The target is an autophagy-related protein from Pentapetalae, possibly a single domain of it: MSSFKNEFSYEERLEESRDIIAKYPDRVPVIAERYSKTDLPEMEKKKFLVPRDMSVGQFIHILSIRLHLTPGKALFVFVENTLPQTASLMDTVYESFKDEDGFLYMSYSSEKTFGYADIQIHGH

The starting binder is an antibody Fv: VH: QVQLVQSGAEVKKPGASVKVSCKASGYTFTDYSMNWVRQAPGQGLEWMGDIGGKKGRTQYDKKFQGRVTMTRDTSISTAYMELSRLRSDDTAVYYCARIVFWFYNKDKDTVWGQGTTVTVSS VL: DIQMTQSPSFLSASVGDRVTITCRASQGIWKYLAWYQQKPEKAPKRLIYAASNLQSGVPSRFSGSGSGTEFTLTISSLQPEDFATYYCQQIFEEVLTFGQGTKLEIK

Structure prediction before any mutation:
């Protein structure tokens, strides 16, 4: 379960996402959290207002800068155990995968992680 | 026609407060944030904060946190910026602005008020 | 907080010159940058949005380029009416920030 979902009630998160969209209609609210089995650091800030017309690849680049990653360090971003295509717009990913509380939840990792049914990457 | 009309010039002493108003017309007031930007004589533009959303959510630059309060009255399409504990270096022109993030519709432009000169002197 | 740094702070050029002003962001802002022109005693006017898109009614001699952290505003053939101060502004984060400005003086 997301650490953000543990910190705030459903009603609080829903109200927050609605207020964000009302104030910033060109953005989507995204929670980006560290995958528990990765060697990447946690970010202090996990809530992002991401431009709707930004690609997934551009958002990954933003995250790599925020994480202070060295050039060439791998960074992958997942939605519901799926790797969205880097050319996809964040608007499209948001509308397809947003939670019922109005946030898009993403996990980041240094390795491709798809669960046990596809490519197995074990952090244990 | 989108228009922002600000209250008139103010002269204040150090330690006082000032409240500048900005009346909007020509668009649905609550669909956009209202921004406040100031400019001291001979200096650059300085974003102070904004107010928007259905609950009037505010965001302030940390330089002004604790001294600035932004409010609005949606029934008269008017935004307010109040700056307290004035100092001589708060002497500036204060602008309200509807800063529009570009979108799929390039006809939406950023619109500025005419500016309100606030002079802080003994 | 995203800091915006312009260079140069002051520029003197002749009518007809090609002028370039740069703006650097302390963090990636993708294309979420605007350019403004301000003439004395006037409110600023937006020239460029999304780094490279000309605002309606802005002469085609103005152009913008860049993405990520480094951006340029170019005036291809300077005109007398282009005497002004120019500002970049990021609108990527909730807290907006302006560059310190570039004053363009016509010789």
């Amino acid at each position: 379960m997301s650490s953000f979902k543990n910190e705030f009630s459903y009603e609080e998160r829903l109200e927050e996402s609605r207020d964000i969209i009302a104030k910033y209609p060109d953005r989507v609210p995204v929670i980006a959290e560290r995958y528990s089995k990765t060697d990447l650091p946690e970010m202090e800030k996990k809530k992002f207002l991401v431009p709707r017309d930004m690609s997934v690849g551009q958002f990954i680049h933003i995250l790599s800068i925020r994480l202070h990653l060295t050039p060439g360090k791998a960074l992958f971003v997942f939605v519901e155990n799926t790797l969205p295509q880097t050319a996809s717009l964040m608007d499209t990913v948001y509308e397809s995968f947003k939670d019922e509380d109005g946030f898009l939840y993403m996990s980041y990792s240094s390795e491709k992680t798809f669960g046990y049914a596809d490519i197995q990457i074990h952090g244990h | 026609q989108v228009q922002l009309v600000q209250s008139g010039a103010e002269v204040k002493k150090p330690g006082a407060s000032v409240k500048v108003s900005c009346k909007a017309s020509g668009y649905t007031f609550t669909d956009y944030s209202m921004n406040w930007v100031r400019q001291a004589p001979g200096q650059g533009l300085e974003w102070m904060g904004d107010i928007g959303g259905k609950k009037g959510r505010t965001q302030y630059d940390k330089k002004f946190q604790g001294r600035v309060t932004m409010t609005r009255d949606t029934s008269i399409s008017t935004a307010y910026m109040e700056l307290s504990r004035l100092r001589s270096d708060d002497t500036a022109v204060y602008y309200c602005a509807r800063i529009v993030f570009w979108f799929y519709n390039k006809d939406k432009d950023t619109v500025w008020g005419q500016g309100t000169t606030v002079t802080v002197s003994s | 907080d995203i800091q915006m740094t312009q260079s140069p702070s002051f520029l003197s050029a002749s009518v007809g010159d090609r002028v370039t002003i740069t703006c650097r962001a302390s963090q990636g802002i993708w294309k979420y940058l605007a350019w403004y022109q301000q003439k004395p005693e006037k409110a600023p006017k937006r020239l460029i949005y999304a780094a490279s898109n000309l605002q309606s009614g802005v002469p085609s001699r103005f152009s913008g380029s860049g993405s990520g952290t480094e951006f340029t505003l170019t005036i291809s053939s300077l005109q007398p009416e282009d005497f002004a101060t120019y500002y970049c502004q990021q609108i990527f984060e909730e807290v907006l920030t302006f560059g310190q400005g570039t004053k363009l003086e016509i010789k």

The target site combines acidic residues (E15, E16, D19, D26, D53), basic ones (K23, R27, K45, K47, R66) and nonpolar surface around Y24, P25, L49 and P51. Numbering runs sequentially along each chain, without an antibody scheme. All structures and binding outcomes here are computed predictions, and none comes from an assay. Each variant is built on and compared with the current lead, initially the starting binder.

## Heavy-chain D50Y and G53D

Heavy-chain D50 forms a salt bridge with target K23, while G53 grazes target A22 and K23. What would you anticipate from D50Y together with G53D?

Prediction: A large decline in binding. No reliable bound structure emerges. Losing the salt bridge could be costly, as could crowding the glycine's position, but the two effects cannot be separated.

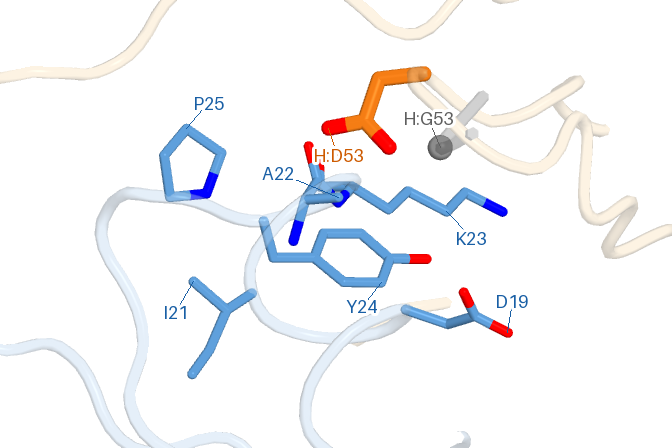
Heavy-chain G53D overlaid on the lead's pose near target A22 and K23, with the old residue gray, the new one orange and the target blue. Only one of the repeated predictions is pictured each time, with dashes for its possible hydrogen bonds; only those that persist from model to model count as bonds in the text.

## Heavy-chain R57H

Heavy-chain R57, in CDR-H2, pairs with target E16 but lies near the like charge of target K47. How would you rate R57H?

Prediction: Harmful, most likely. The variant cannot be placed with confidence. Histidine, shorter and mostly uncharged, probably gives up more attraction than it relieves repulsion.

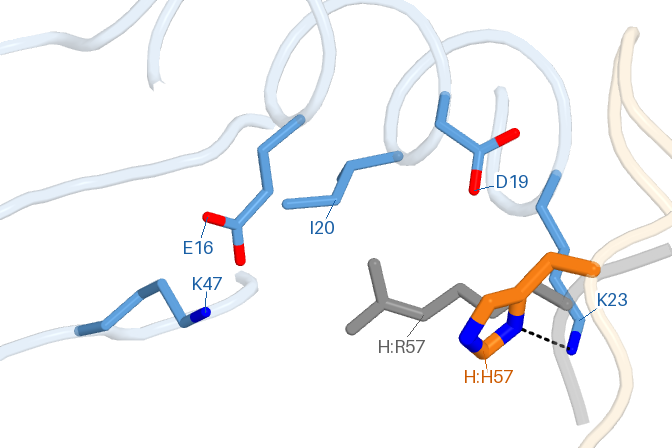
Heavy-chain R57H beside target E16, D19 and K47.

## Heavy-chain K55N

Heavy-chain K55, in the same loop, rests against target E15 and forms a salt bridge with it. Does the K55N variant hold on as well?

Prediction: No, it holds on less well. The asparagine instead contacts target D19 and hydrogen-bonds to it, apparently a poor exchange for lysine's reach to E15.

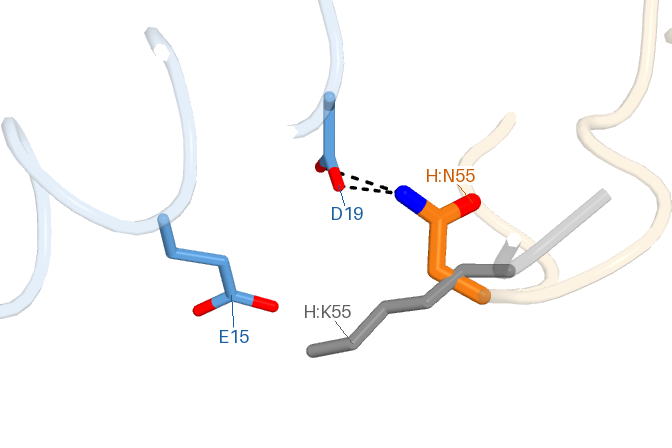
Heavy-chain K55N with target E15 and D19.

## Heavy-chain S33D

Heavy-chain S33, in CDR-H1, only brushes target K23. Does S33D hurt or help binding?

Prediction: It hurts. There is no dependable pose to explain why. An acid near lysine looks attractive, but heavy-chain D50 already pairs with that lysine, and the two acids may repel each other.

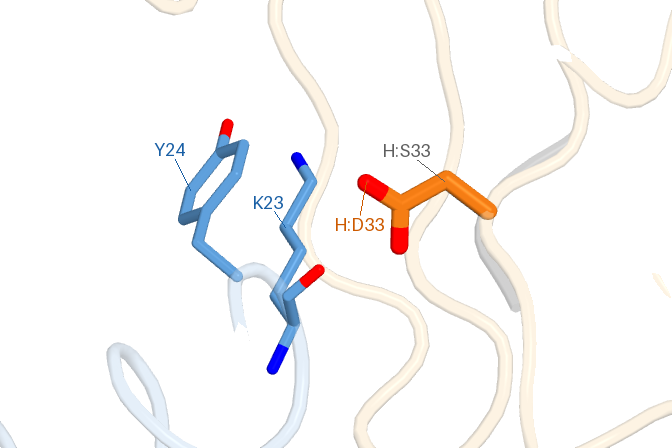
Heavy-chain S33D overlaid on the lead's pose beside target K23 and Y24.

## Heavy-chain F103S and light-chain Y32F

Heavy-chain F103, in CDR-H3, lies against target D26, and light-chain Y32, in CDR-L1, against target R27 and P51. Do F103S and Y32F together improve recognition?

Prediction: No, recognition worsens sharply. The binding mode becomes uncertain. One mutation removes an aromatic ring and the other a hydroxyl, and either loss, or both, could be responsible.

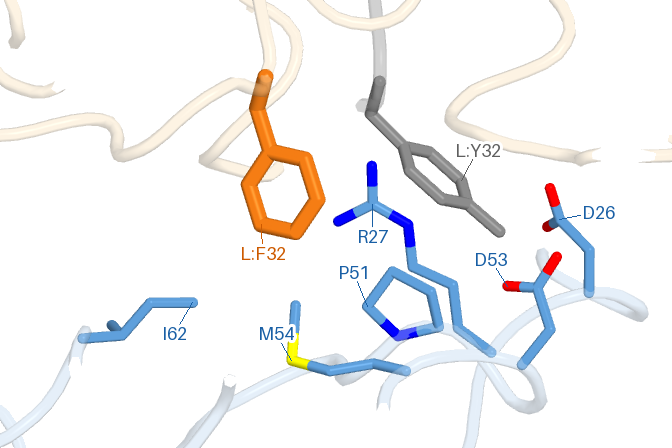
Light-chain Y32F near target D26, R27 and P51.

## Heavy-chain K54R

Heavy-chain K54, in CDR-H2, makes only glancing contact with target D19. Does K54R reduce the binder's hold?

Prediction: No, the hold becomes firmer, and this variant becomes the current lead. The arginine lightly touches target E15 and D19. Such faint contacts explain little, though its broad charged group may suit this acidic stretch of helix.

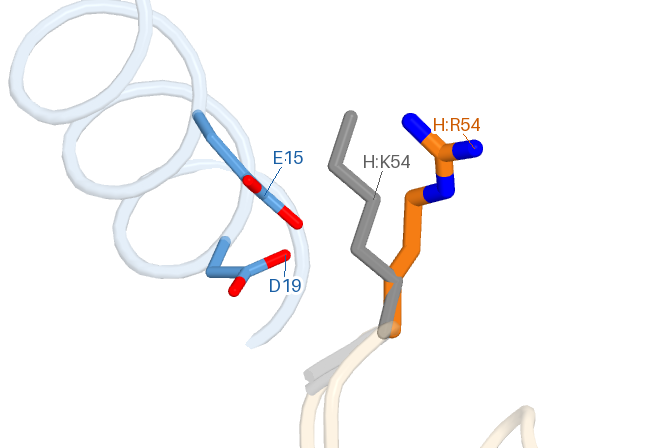
Heavy-chain K54R near target E15 and D19, with the earlier binder overlaid on the new pose.

## Heavy-chain R54Y

Heavy-chain R54 now sits at the edge of target E15 and D19. What would you expect from R54Y?

Prediction: A decline in binding. The tyrosine settles against target R18 and A22, while target K23 loses a hydrogen bond from heavy-chain S33 and contact with heavy-chain F101. The ring's packing seemingly cannot repay these losses and the missing charge.

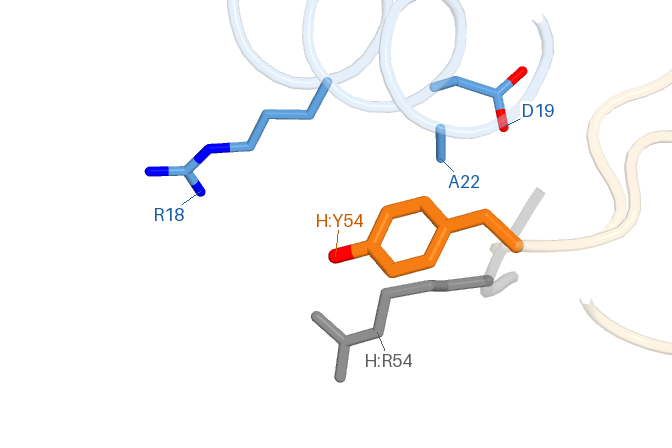
Heavy-chain R54Y near target R18, D19 and A22, with the earlier binder overlaid on the new pose.

## Heavy-chain K55N beside R54

In the current lead, which carries K54R, heavy-chain K55 still leans on target E15, though without the salt bridge. How would you rate K55N in this setting?

Prediction: Very harmful, most likely. This time no trustworthy pose is found. The mutation loses in both backgrounds, suggesting that a neighbouring arginine cannot replace this lysine's length or charge.

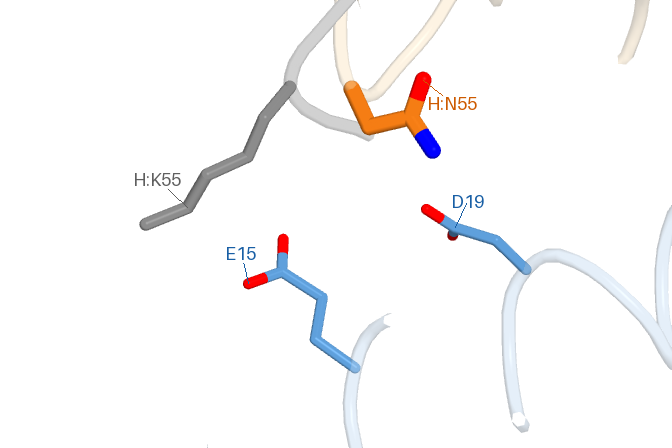
Heavy-chain K55N overlaid on the lead's pose beside target E15 and D19.

## Light-chain E94W

Light-chain E94, in CDR-L3, rests on the nonpolar target residue L49. Does the E94W variant keep as good a grip?

Prediction: No, it holds on far less well. Its placement is unresolved. Tryptophan might seem a natural partner for leucine, but it may be too bulky here, and it removes a negative charge near target K47.

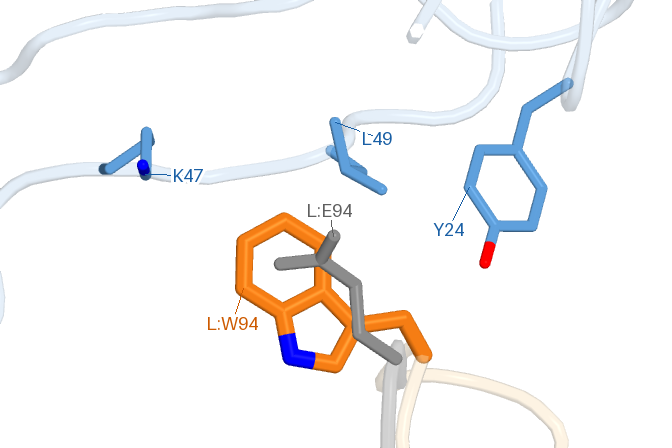
Light-chain E94W with target Y24, K47 and L49.

## Heavy-chain R57N and Q59L

Heavy-chain R57 now lies along target E16 and forms a salt bridge with target D19, while heavy-chain Q59 skims target K23. Would you say R57N with Q59L hurts or helps?

Prediction: The pair hurts binding. The asparagine hydrogen-bonds to target D19 and makes a backbone hydrogen bond with target K23, while the leucine scarcely reaches target K23 and Y24. Heavy-chain S33 and F101 lose their K23 contacts. These losses and the missing salt bridge plausibly outweigh the new bonds, though neither mutation is tested alone.

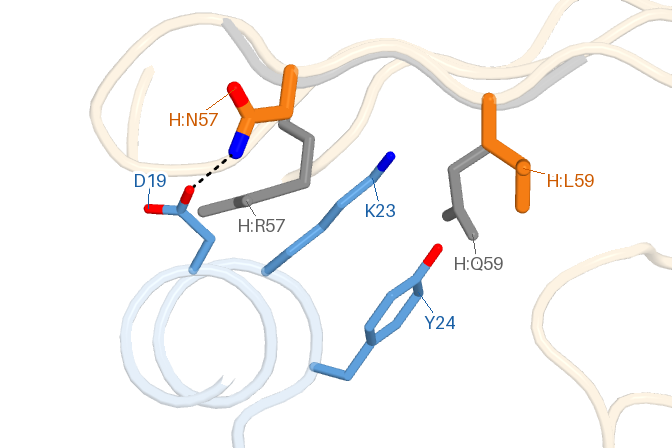
Heavy-chain R57N and Q59L near target D19, K23 and Y24, with the earlier binder overlaid on the new pose.

## Heavy-chain F101W and light-chain F92Y

Heavy-chain F101 presses against target K23 and Y24. Light-chain F92 meets target P51 and makes a backbone hydrogen bond with target R27. Do F101W and F92Y confer better recognition?

Prediction: No, recognition is far worse. No convincing complex emerges. Both mutations enlarge rings already in contact with the target, so crowding at either position is a possible cause.

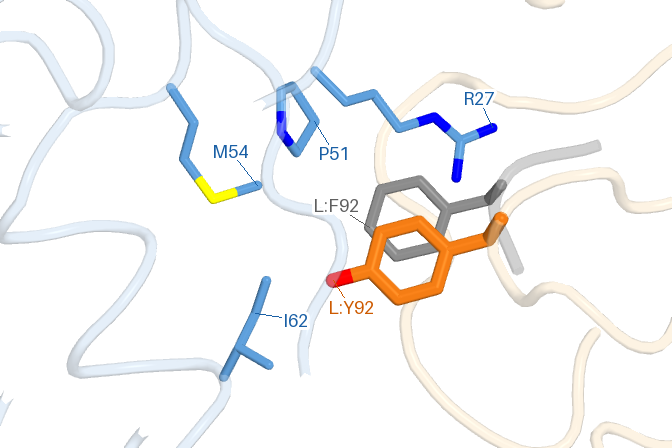
Light-chain F92Y among target R27, P51, M54 and I62.

## Heavy-chain R57Y and light-chain Y32W

Heavy-chain R57 engages target E16 and D19. Light-chain Y32 now hydrogen-bonds to target D26 and R27, nestling against both and against target P51. Do R57Y and Y32W loosen the hold?

Prediction: Yes, the hold is greatly reduced. The new contacts cannot be assigned reliably. Every replacement of R57 so far gives up its charge and appears in a poorer variant, but the tryptophan could also disrupt the fit at Y32.

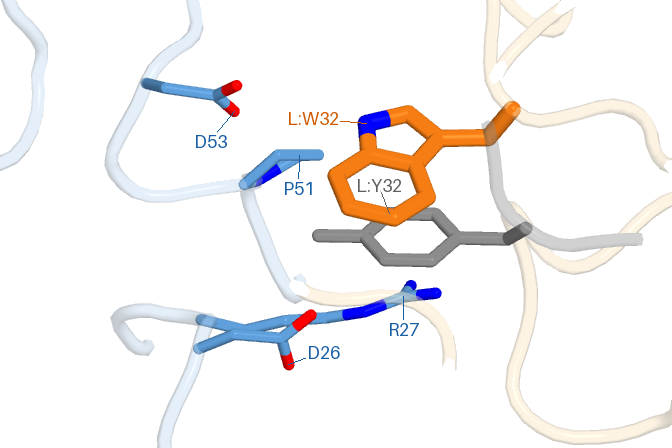
Light-chain Y32W beside target D26, R27, P51 and D53.

## Light-chain I91D

Light-chain I91, in CDR-L3, meets target R27 through a backbone hydrogen bond. If you try I91D, what outcome do you anticipate?

Prediction: A large improvement in binding, making this the current lead. The aspartate keeps the backbone bond and adds a salt bridge to R27. The gain probably comes from giving that arginine a charged partner in place of a nonpolar side chain.

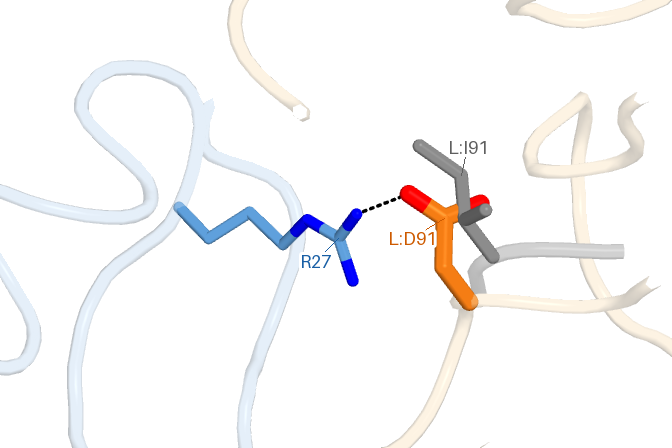
Light-chain I91D with target R27.

## Heavy-chain W102G and light-chain Q55E

Heavy-chain W102, in CDR-H3, lies on target P25, whereas light-chain Q55, in CDR-L2, has no persistent target contact. How do you rate W102G with Q55E?

Prediction: Beneficial, most likely, and both mutations join the current lead. The glycine just brushes target D26, and the glutamate makes no lasting contact. These contacts do not explain the gain. Greater loop freedom or altered overall charge might contribute, but neither mutation can take the credit alone.

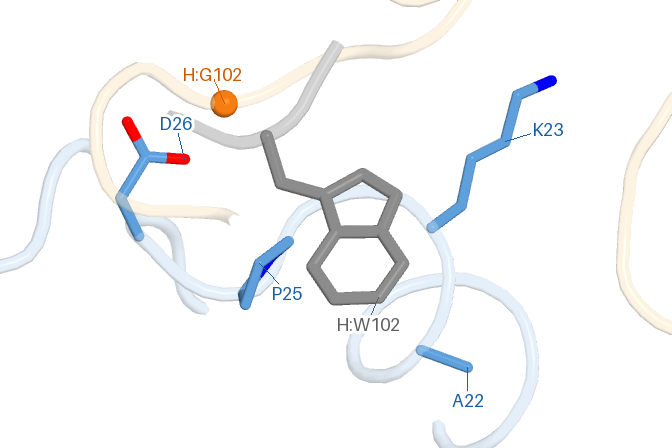
Heavy-chain W102G near target P25 and D26.

## Light-chain E94R

Light-chain E94 now contacts target Y24 and L49 and forms a salt bridge with target K47, but sits near the like charge of target E16. Does the E94R variant hold on as well?

Prediction: No, it holds on much less well. The arginine pairs with target E16 and rests against target I20 and L49, but lies close to the positive K47. Elsewhere, light-chain F92 gains contact with target I62, and heavy-chain R57 is no longer close to K47. Those apparent benefits fall short. Together with E94W, this suggests that an acid facing K47 matters more.

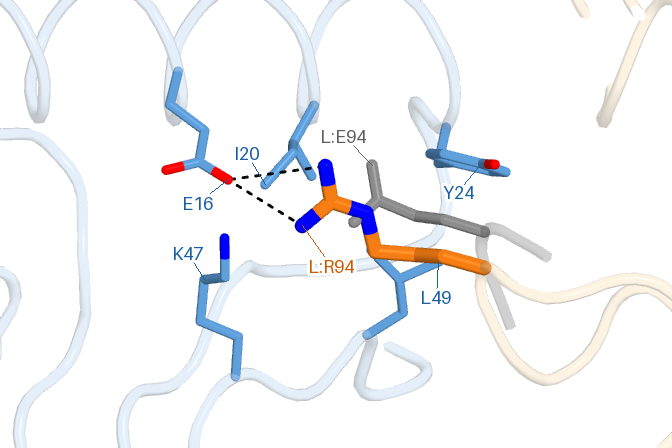
Light-chain E94R among target E16, I20, K47 and L49.

## The overall lead and the target's preferences

The best design carries heavy-chain K54R and W102G with light-chain Q55E and I91D, and is predicted to bind far better than the start: VH: QVQLVQSGAEVKKPGASVKVSCKASGYTFTDYSMNWVRQAPGQGLEWMGDIGGRKGRTQYDKKFQGRVTMTRDTSISTAYMELSRLRSDDTAVYYCARIVFGFYNKDKDTVWGQGTTVTVSS VL: DIQMTQSPSFLSASVGDRVTITCRASQGIWKYLAWYQQKPEKAPKRLIYAASNLESGVPSRFSGSGSGTEFTLTISSLQPEDFATYYCQQDFEEVLTFGQGTKLEIK

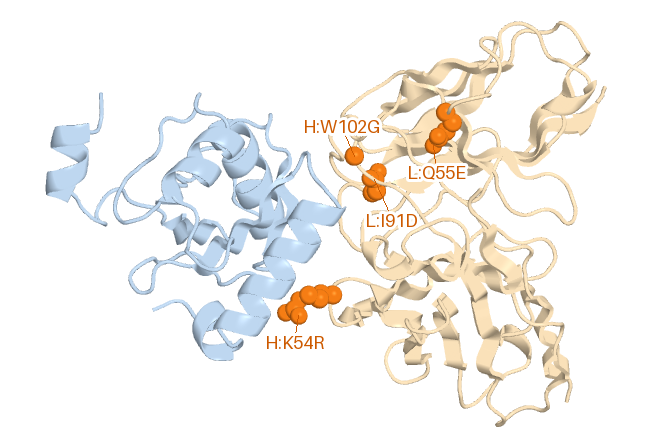
The final complex, with the target pale blue, the binder pale orange and side chains that differ from the start as orange spheres.

What does this target want? The predictions favor matched charges. In the confidently modelled final interface, light-chain D91 pairs with target R27, light-chain E94 with target K47, and heavy-chain D50 with target K23, which also hydrogen-bonds to the small, neutral heavy-chain S33. Long, basic side chains at heavy-chain 54, 55 and 57 face the target's acidic E15, E16 and D19, with arginine preferred at 54.

They also favor keeping the aromatic contacts of heavy-chain F101 with target K23 and Y24, and of light-chain Y32 and F92 around target P51. Other contacts go untested: light-chain W30 around target P51 and D53, heavy-chain Y104 on target P25 and D26, and light-chain Q27 and E93 at target R66.

The predictions argue against removing the CDR-H2 positive charges, adding an acid at heavy-chain 33, or putting a bulky or basic residue at light-chain 94. Enlarging the contacting rings also looks unfavorable, although that evidence comes only from paired mutations.